Interviewer: Which surface does this minibinder cover on its target, the sulfur carrier protein ThiS from Mucispirillum?

The target sequence is: MNVKINGENHTFNDNITLENIIKELNITINSIVAEVNGQVITKEKFSNTVIKDNDVIELIKFVGGG

The starting binder is: QLLSALYALGEPPVTFDPERRAVVLRNKIARNIFRRMVEQNFSADEILRMLGINPALVPGAEDGIIPVIEVDPETGEETPRRYRVRPPNQ

Computed backbone of the complex, before any changes:
């Protein structure tokens, strides 16, 4: 299936989760904010958010002030 | 490409300025996601924790105020803003 991430097209297996996409991109989960089709997805929901064909994903990485 | 967009110019797209005690939004993706959090009725502490910022460091967060500095990536112009969002426990 085709997915747009930060304006670029990517291809993944059907029924992949947002968590697995982030892991395939080699991004540290603890420092990311994500939205899918304009909906902000909290970290607790990454593993339960199934990505569909033609979904639009926006990701940003942040550095916490701690 | 994706990793470079997240780390462009050595500056993260979202930082906290401890001197001005404000969230700094350095690119369009960061600004858009922040505005989506506000539109989707996340509370001040939820937004700050999602951005990795301790809410205790942000004056007015308990009252639903998040001070923000929006940086124009083309000009470097800084626009201070104060977003009113849902307070914690409301």
């Amino acid at each position: 299936m085709n997915v747009k991430i930060n304006g670029e097209n990517h291809t993944f297996n059907d029924n992949i989760t947002l968590e697995n996409i982030i892991k395939e991109l080699n991004i540290t989960i603890n420092s990311i904010v994500a939205e899918v089709n304009g909906q902000v997805i909290t970290k607790e929901k990454f593993s339960n958010t199934v990505i569909k064909d033609n979904d639009v994903i926006e990701l940003i990485k942040f550095v916490g002030g701690g | 490409q994706l990793l470079s967009a997240l780390y462009a110019l050595g500056e993260p797209p979202v930082t906290f300025d401890p001197e001005r005690r404000a969230v700094v939004l350095r690119n369009k993706i960061a600004r858009n996601i922040f505005r989506r959090m506000v539109e989707q009725n996340f509370s001040a502490d939820e937004i700050l924790r999602m951005l990795g910022i301790n809410p205790a460091l942000v004056p007015g967060a308990e009252d639903g105020i998040i001070p923000v500095i929006e940086v124009d990536p083309e000009t470097g112009e800084e626009t201070p803003r104060r977003y009113r969002v849902r307070p914690p426990n409301q």

Designer: It covers a face of strands and neighbouring loops, where the target presents hydrophobic V33, V40, L59 and I60 beside charged E35, E58 and K61. It also reaches the target's tail, which runs from F62 and V63 into three glycines. All the structures and binding effects here come from computation, not measurement. Each mutant carries swaps in the binder and is compared with the template, the best design so far.

Interviewer: How would I33→Y, R36→K and L51→D change the binder's engagement with the target?

Designer: They are predicted to weaken it greatly. In the template, I33 rests against target E35, E58 and I60, R36 forms a salt bridge with E35, and L51 grazes target V33 and F62. The mutant has no reliable placement. Putting aspartate beside hydrophobic side chains may be costly, but the three effects cannot be separated.

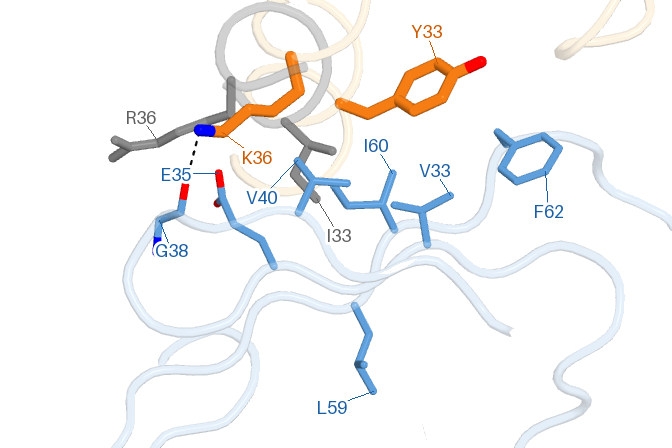
I33→Y and R36→K near target E35, G38 and I60, with old side chains gray, new ones orange and target residues blue. Here and below, any dashes link polar atoms that lie close in one sampled model; some don't hold up in repeat predictions, and the text doesn't count them.

Interviewer: With T15→Q, I33→T and L51→F, is binding tightened or loosened?

Designer: Tightened, by the look of the prediction, so this becomes the template. Q15 reaches target V63, T33 hydrogen-bonds to target E35, and F51 settles against target V33 and F62, plausibly filling space that leucine leaves open. Binder V14 and F16 gain backbone hydrogen bonds to target V63, as paired strands do, although binder Y7 loses its hydrogen bond to target K61. No single swap can claim the gain.

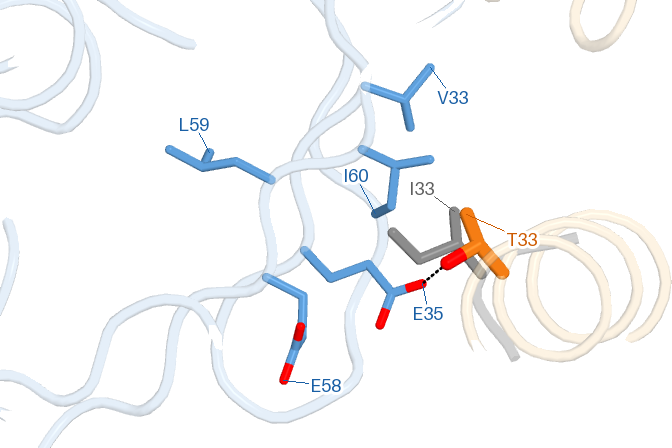
I33→T beside target E35, E58 and I60.

Interviewer: How would you characterise the impact of Y7→V and G52→F on the bound state?

Designer: The modelled bound state is severely destabilised. In the template's loops, Y7 lies against target K61 and G52 makes a backbone hydrogen bond with target G65. No dependable arrangement emerges for the mutant. Valine may be too short, or the loop at 52 may need glycine's compactness and backbone freedom.

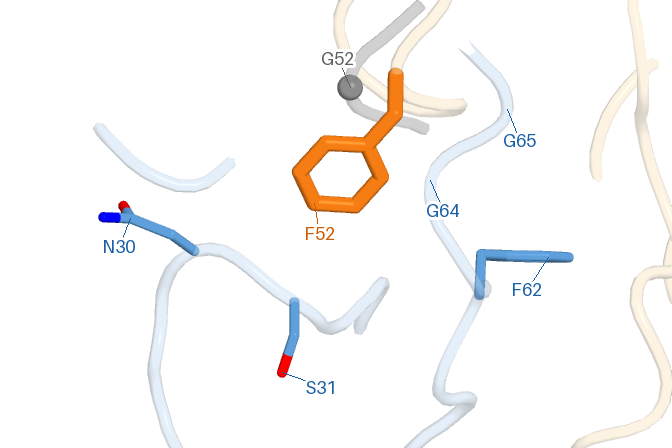
G52→F near target F62, G64 and G65.

Interviewer: If a mutant with L3→F, A56→E and L57→A were made, would it lose grip on the target?

Designer: No, its grip is expected to tighten, and all three swaps carry forward. In the binder's first helix, position 3 trades contact with target L25 for I27 and L59, a hydrophobic setting that could suit a ring. A57 retains leucine's contact with target G66, while E56 makes no lasting contact. Binder N54 also gains a hydrogen bond to the G66 backbone, so either region could be responsible.

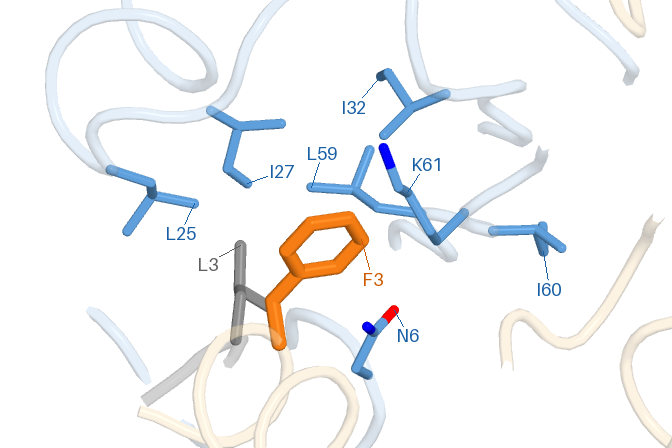
L3→F among target L25, I27 and L59.

Interviewer: Is a mutant with L9→K and D63→E likely to gain or lose affinity?

Designer: It is predicted to gain affinity and becomes the template. Neither loop position holds a steady contact with the target before or after. Elsewhere, binder L2 picks up target I5 and binder Q15 eases away from target V63. These contacts do not explain the improvement.

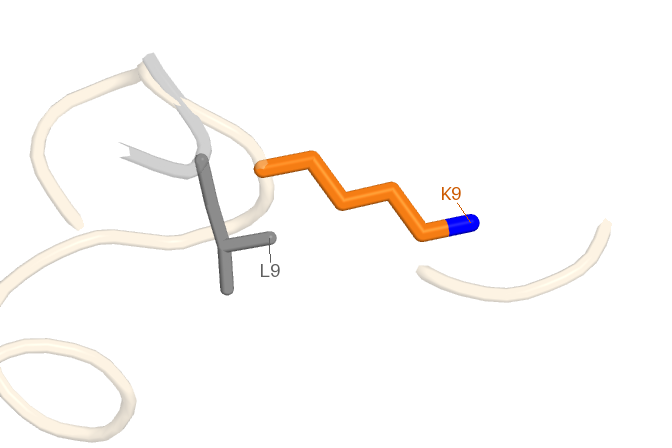
L9→K, with no target residue close enough to be drawn.

Interviewer: What would L6→F, P13→T and Q40→L do to engagement?

Designer: They weaken predicted engagement sharply. The template's L6 sits against target I27 and L59, P13 against target I60 and K61, and Q40 hydrogen-bonds to the backbone of target G38 and V40. The mutant cannot be placed with confidence. Leucine's side chain cannot form those bonds, and extra bulk at 6 or the loss of proline's rigidity may also hurt.

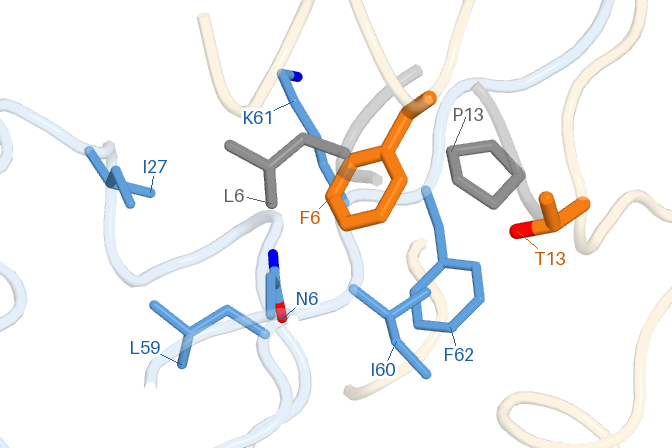
L6→F and P13→T near target I27, L59, I60 and K61.

Interviewer: Do L2→F, P12→W and M50→F tighten or loosen binding?

Designer: They loosen it greatly in the prediction. Beforehand, binder L2 touches target I5, N6 and L25, P12 meets target F62 and V63, and M50 meets target V40. Afterwards, there is no trustworthy bound arrangement. Three larger aromatic side chains may overcrowd surfaces that already fit.

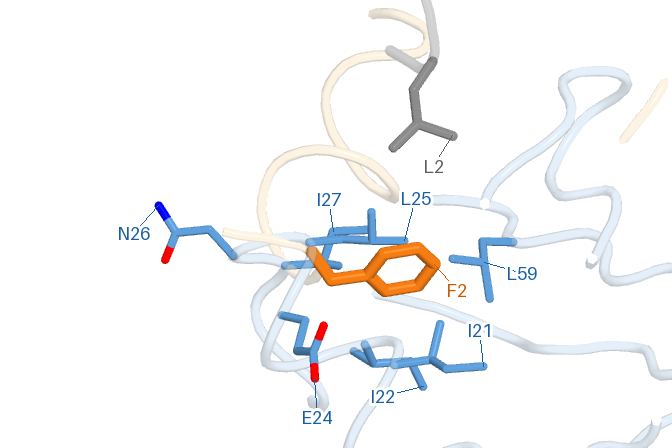
L2→F near target L25, I27 and L59, with the mutant laid onto the template's pose.

Interviewer: How do L6→M, F16→V and I53→S affect the bound state?

Designer: It is strongly destabilised in the model. Binder position 6 shifts from target I27 and L59 to I60. Binder F16 has a backbone hydrogen bond to target V63 and covers G64 and G65, whereas valine only brushes them. S53 gains a hydrogen bond to the target G65 backbone, but binder V14 loses its backbone bond to target K61. Poorer strand pairing may outweigh the new bond.

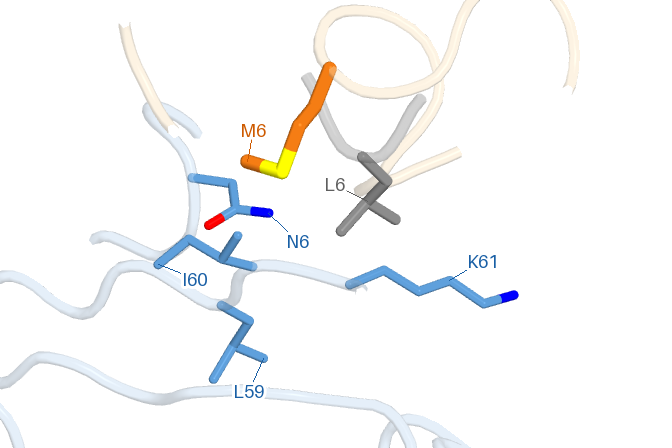
L6→M near target L59 and I60, with the old binder laid onto the new pose.

Interviewer: Would a mutant carrying F42→L and N54→A lose grip?

Designer: Yes, its predicted grip loosens a great deal. Binder F42 leans on target V40 and T42, and N54 hydrogen-bonds to the backbone of target G65 and G66. Neither replacement keeps a steady contact, and binder A57 also lets go of G66. Binder M50 gains contacts with target V33 and T42, apparently too little compensation.

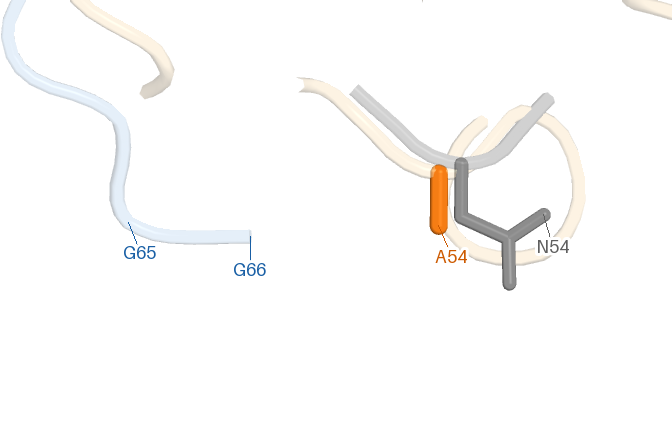
N54→A beside target G65 and G66.

Interviewer: Assess whether A5→H with T33→K is likely to gain or lose affinity.

Designer: A large loss is predicted. The template's A5 touches target N6, while T33 hydrogen-bonds to target E35 and contacts I60. Lysine might look attractive near a glutamate, yet the mutant finds no convincing placement. Either site may lack room for the bigger side chain.

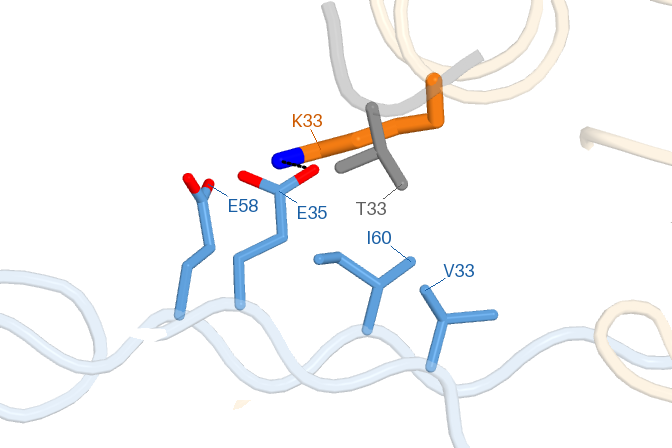
T33→K near target E35, E58 and I60.

Interviewer: How would Q15→N and N54→L change engagement?

Designer: Computed engagement becomes much weaker. Binder position 15 gives up only a faint contact with target V63, but L54 loses asparagine's hold on target G65 and G66. The backbone bond between binder V14 and target K61 goes too. Both alanine and leucine at 54 lose the tail, suggesting that the polar amide helps secure it.

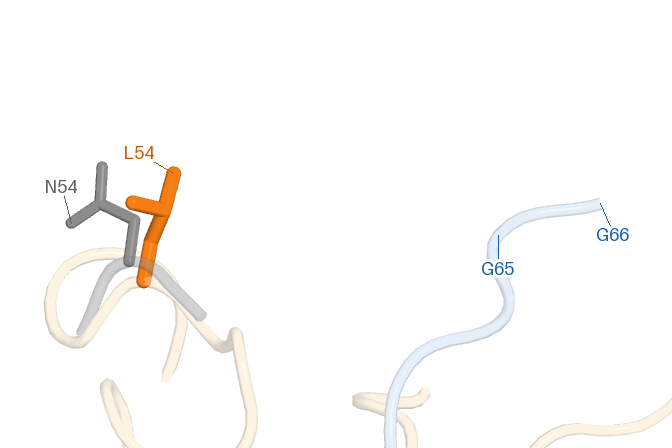
N54→L beside target G65 and G66.

Interviewer: With F3→Y, F42→D and F51→I, is binding tighter or looser?

Designer: Far looser, according to the prediction. In this template F3 only skims target I27, whereas F42 covers target V40 and T42, and F51 covers target V33 and F62. The mutant's position on the target is uncertain. Stripping two rings from largely hydrophobic patches, and putting a charge in place of one, seems the likelier cause.

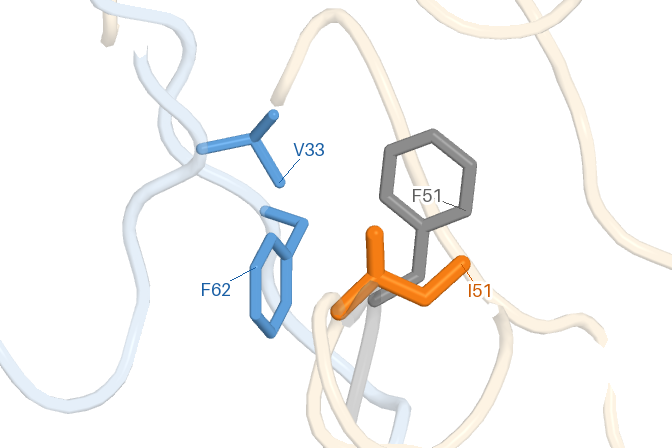
F51→I beside target V33 and F62.

Interviewer: What is the impact of F51→M and G52→L on the bound state?

Designer: It is predicted to be heavily destabilised. M51 keeps target F62 but loses V33. L52 contacts target F62, V63 and G64, yet lacks glycine's backbone bond to G65, and binder P12 loses its contacts with F62 and V63. As with phenylalanine at 52, a bulky side chain may disturb how the tail lies.

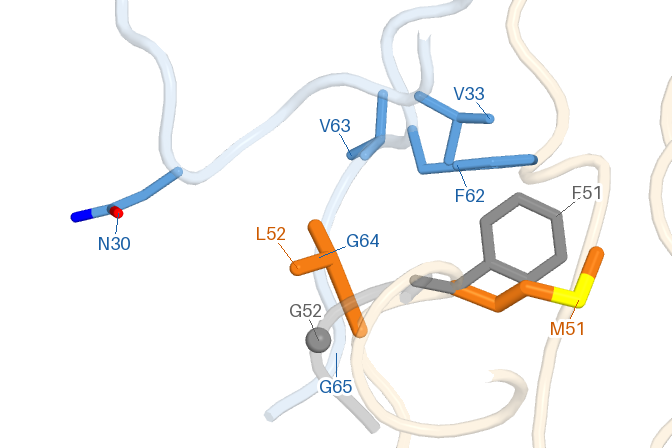
G52→L and F51→M near target V33, F62, V63 and G65.

Interviewer: If L2→F, F3→E and F42→W were made together, would the binder lose grip?

Designer: Yes, its modelled grip loosens. F2 leaves target N6 and adds H10 and I27, while E3 gains a salt bridge with target K61 and a hydrogen bond to the target T28 backbone. However, W42 keeps target V40 without T42, and binder P13, M37 and Q40 lose packing against target I60, V33 and Q39, respectively. Gains at the edge may not repay losses across the main face.

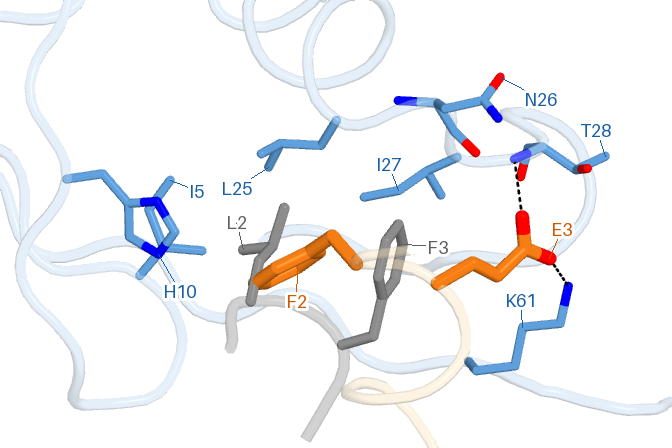
L2→F and F3→E near target H10, I27, T28 and K61, with the old binder laid onto the new pose.

Interviewer: Is affinity likely to rise or fall with Q15→I, F16→Y and F42→M?

Designer: It is expected to fall steeply. Neither I15 nor Y16 stays in contact, so F16's backbone bond to target V63 and its cover over G64 and G65 disappear. M42 only grazes target V40 and T42. Tyrosine's added hydroxyl may fit poorly by the tail, though that swap is not isolated.

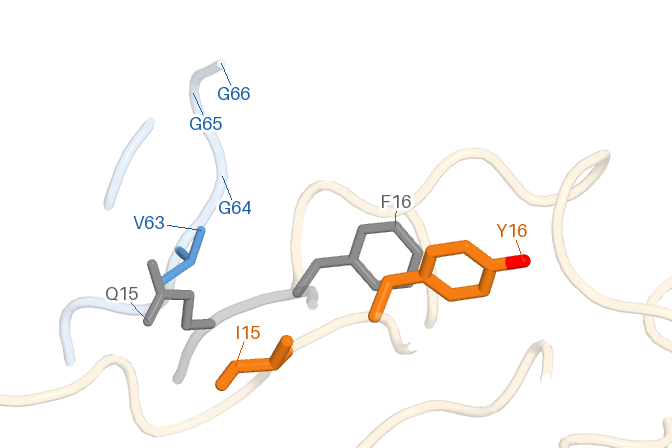
F16→Y and Q15→I along target V63, G64, G65 and G66.

Interviewer: How would F3→Y and I29→R change the binder's engagement?

Designer: They strengthen predicted engagement, and both are kept. In the binder's second helix, R29 preserves isoleucine's contact with target I60 while adding a salt bridge to target E58 and a hydrogen bond to the target N6 backbone. Arginine's long stem and charged tip seem to suit this mixed patch. Y3 just brushes target N26 instead of I27. Binder A5 gains a backbone hydrogen bond to N6, and binder L2 leaves target I5. The contacts point toward arginine, but the swaps arrive together.

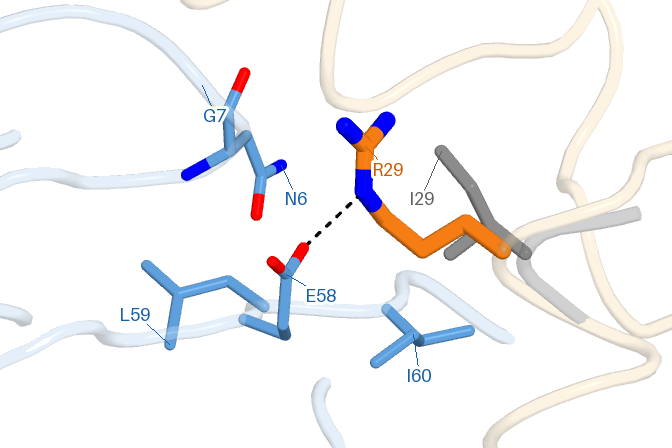
I29→R near target N6, E58 and I60.

Interviewer: Which design comes out best overall?

Designer: That last mutant, which is predicted to bind far better than the start. It carries L3→Y, L9→K, T15→Q, I29→R, I33→T, L51→F, A56→E, L57→A and D63→E.

Its sequence is: QLYSALYAKGEPPVQFDPERRAVVLRNKRARNTFRRMVEQNFSADEILRMFGINPEAVPGAEEGIIPVIEVDPETGEETPRRYRVRPPNQ

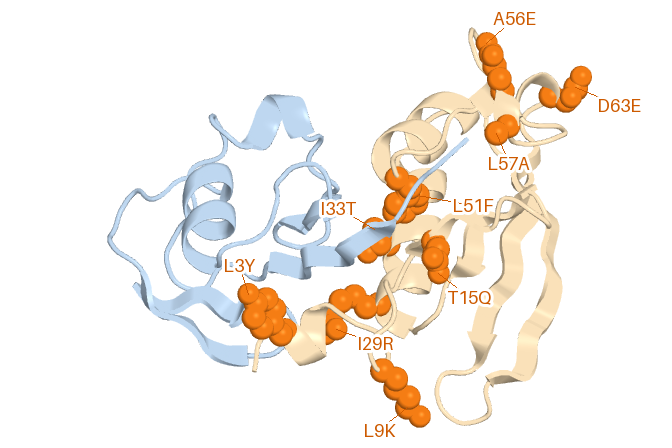
The final complex, with the target pale blue, the binder pale orange and side chains that differ from the start as orange spheres.

Interviewer: What does this target want from a binder?

Designer: The predictions favor holding the target's last strand and tail by the backbone. Binder V14 and F16 pair with target K61 and V63, while a glycine at 52 and an asparagine at 54 secure target G65 and G66. They also favor closely fitted hydrophobic side chains: binder L6 on target I27 and L59, prolines 12 and 13 along target I60 to V63, F42 on target V40 and T42, and F51 on target V33 and F62.

At the polar border, the favored partners are arginines at 29 and 36 for target E58 and E35, a small hydrogen-bonding threonine at 33, and glutamine at 40 for the backbone of target G38 and V40.

Because the swaps come in groups, the warnings are inferences. The predictions argue against bulky side chains at binder positions 33 and 52, nonpolar ones at 54, and replacing the phenylalanines at 16, 42 or 51. They favor adding contacts only where the strand pairing and the hold on the tail survive.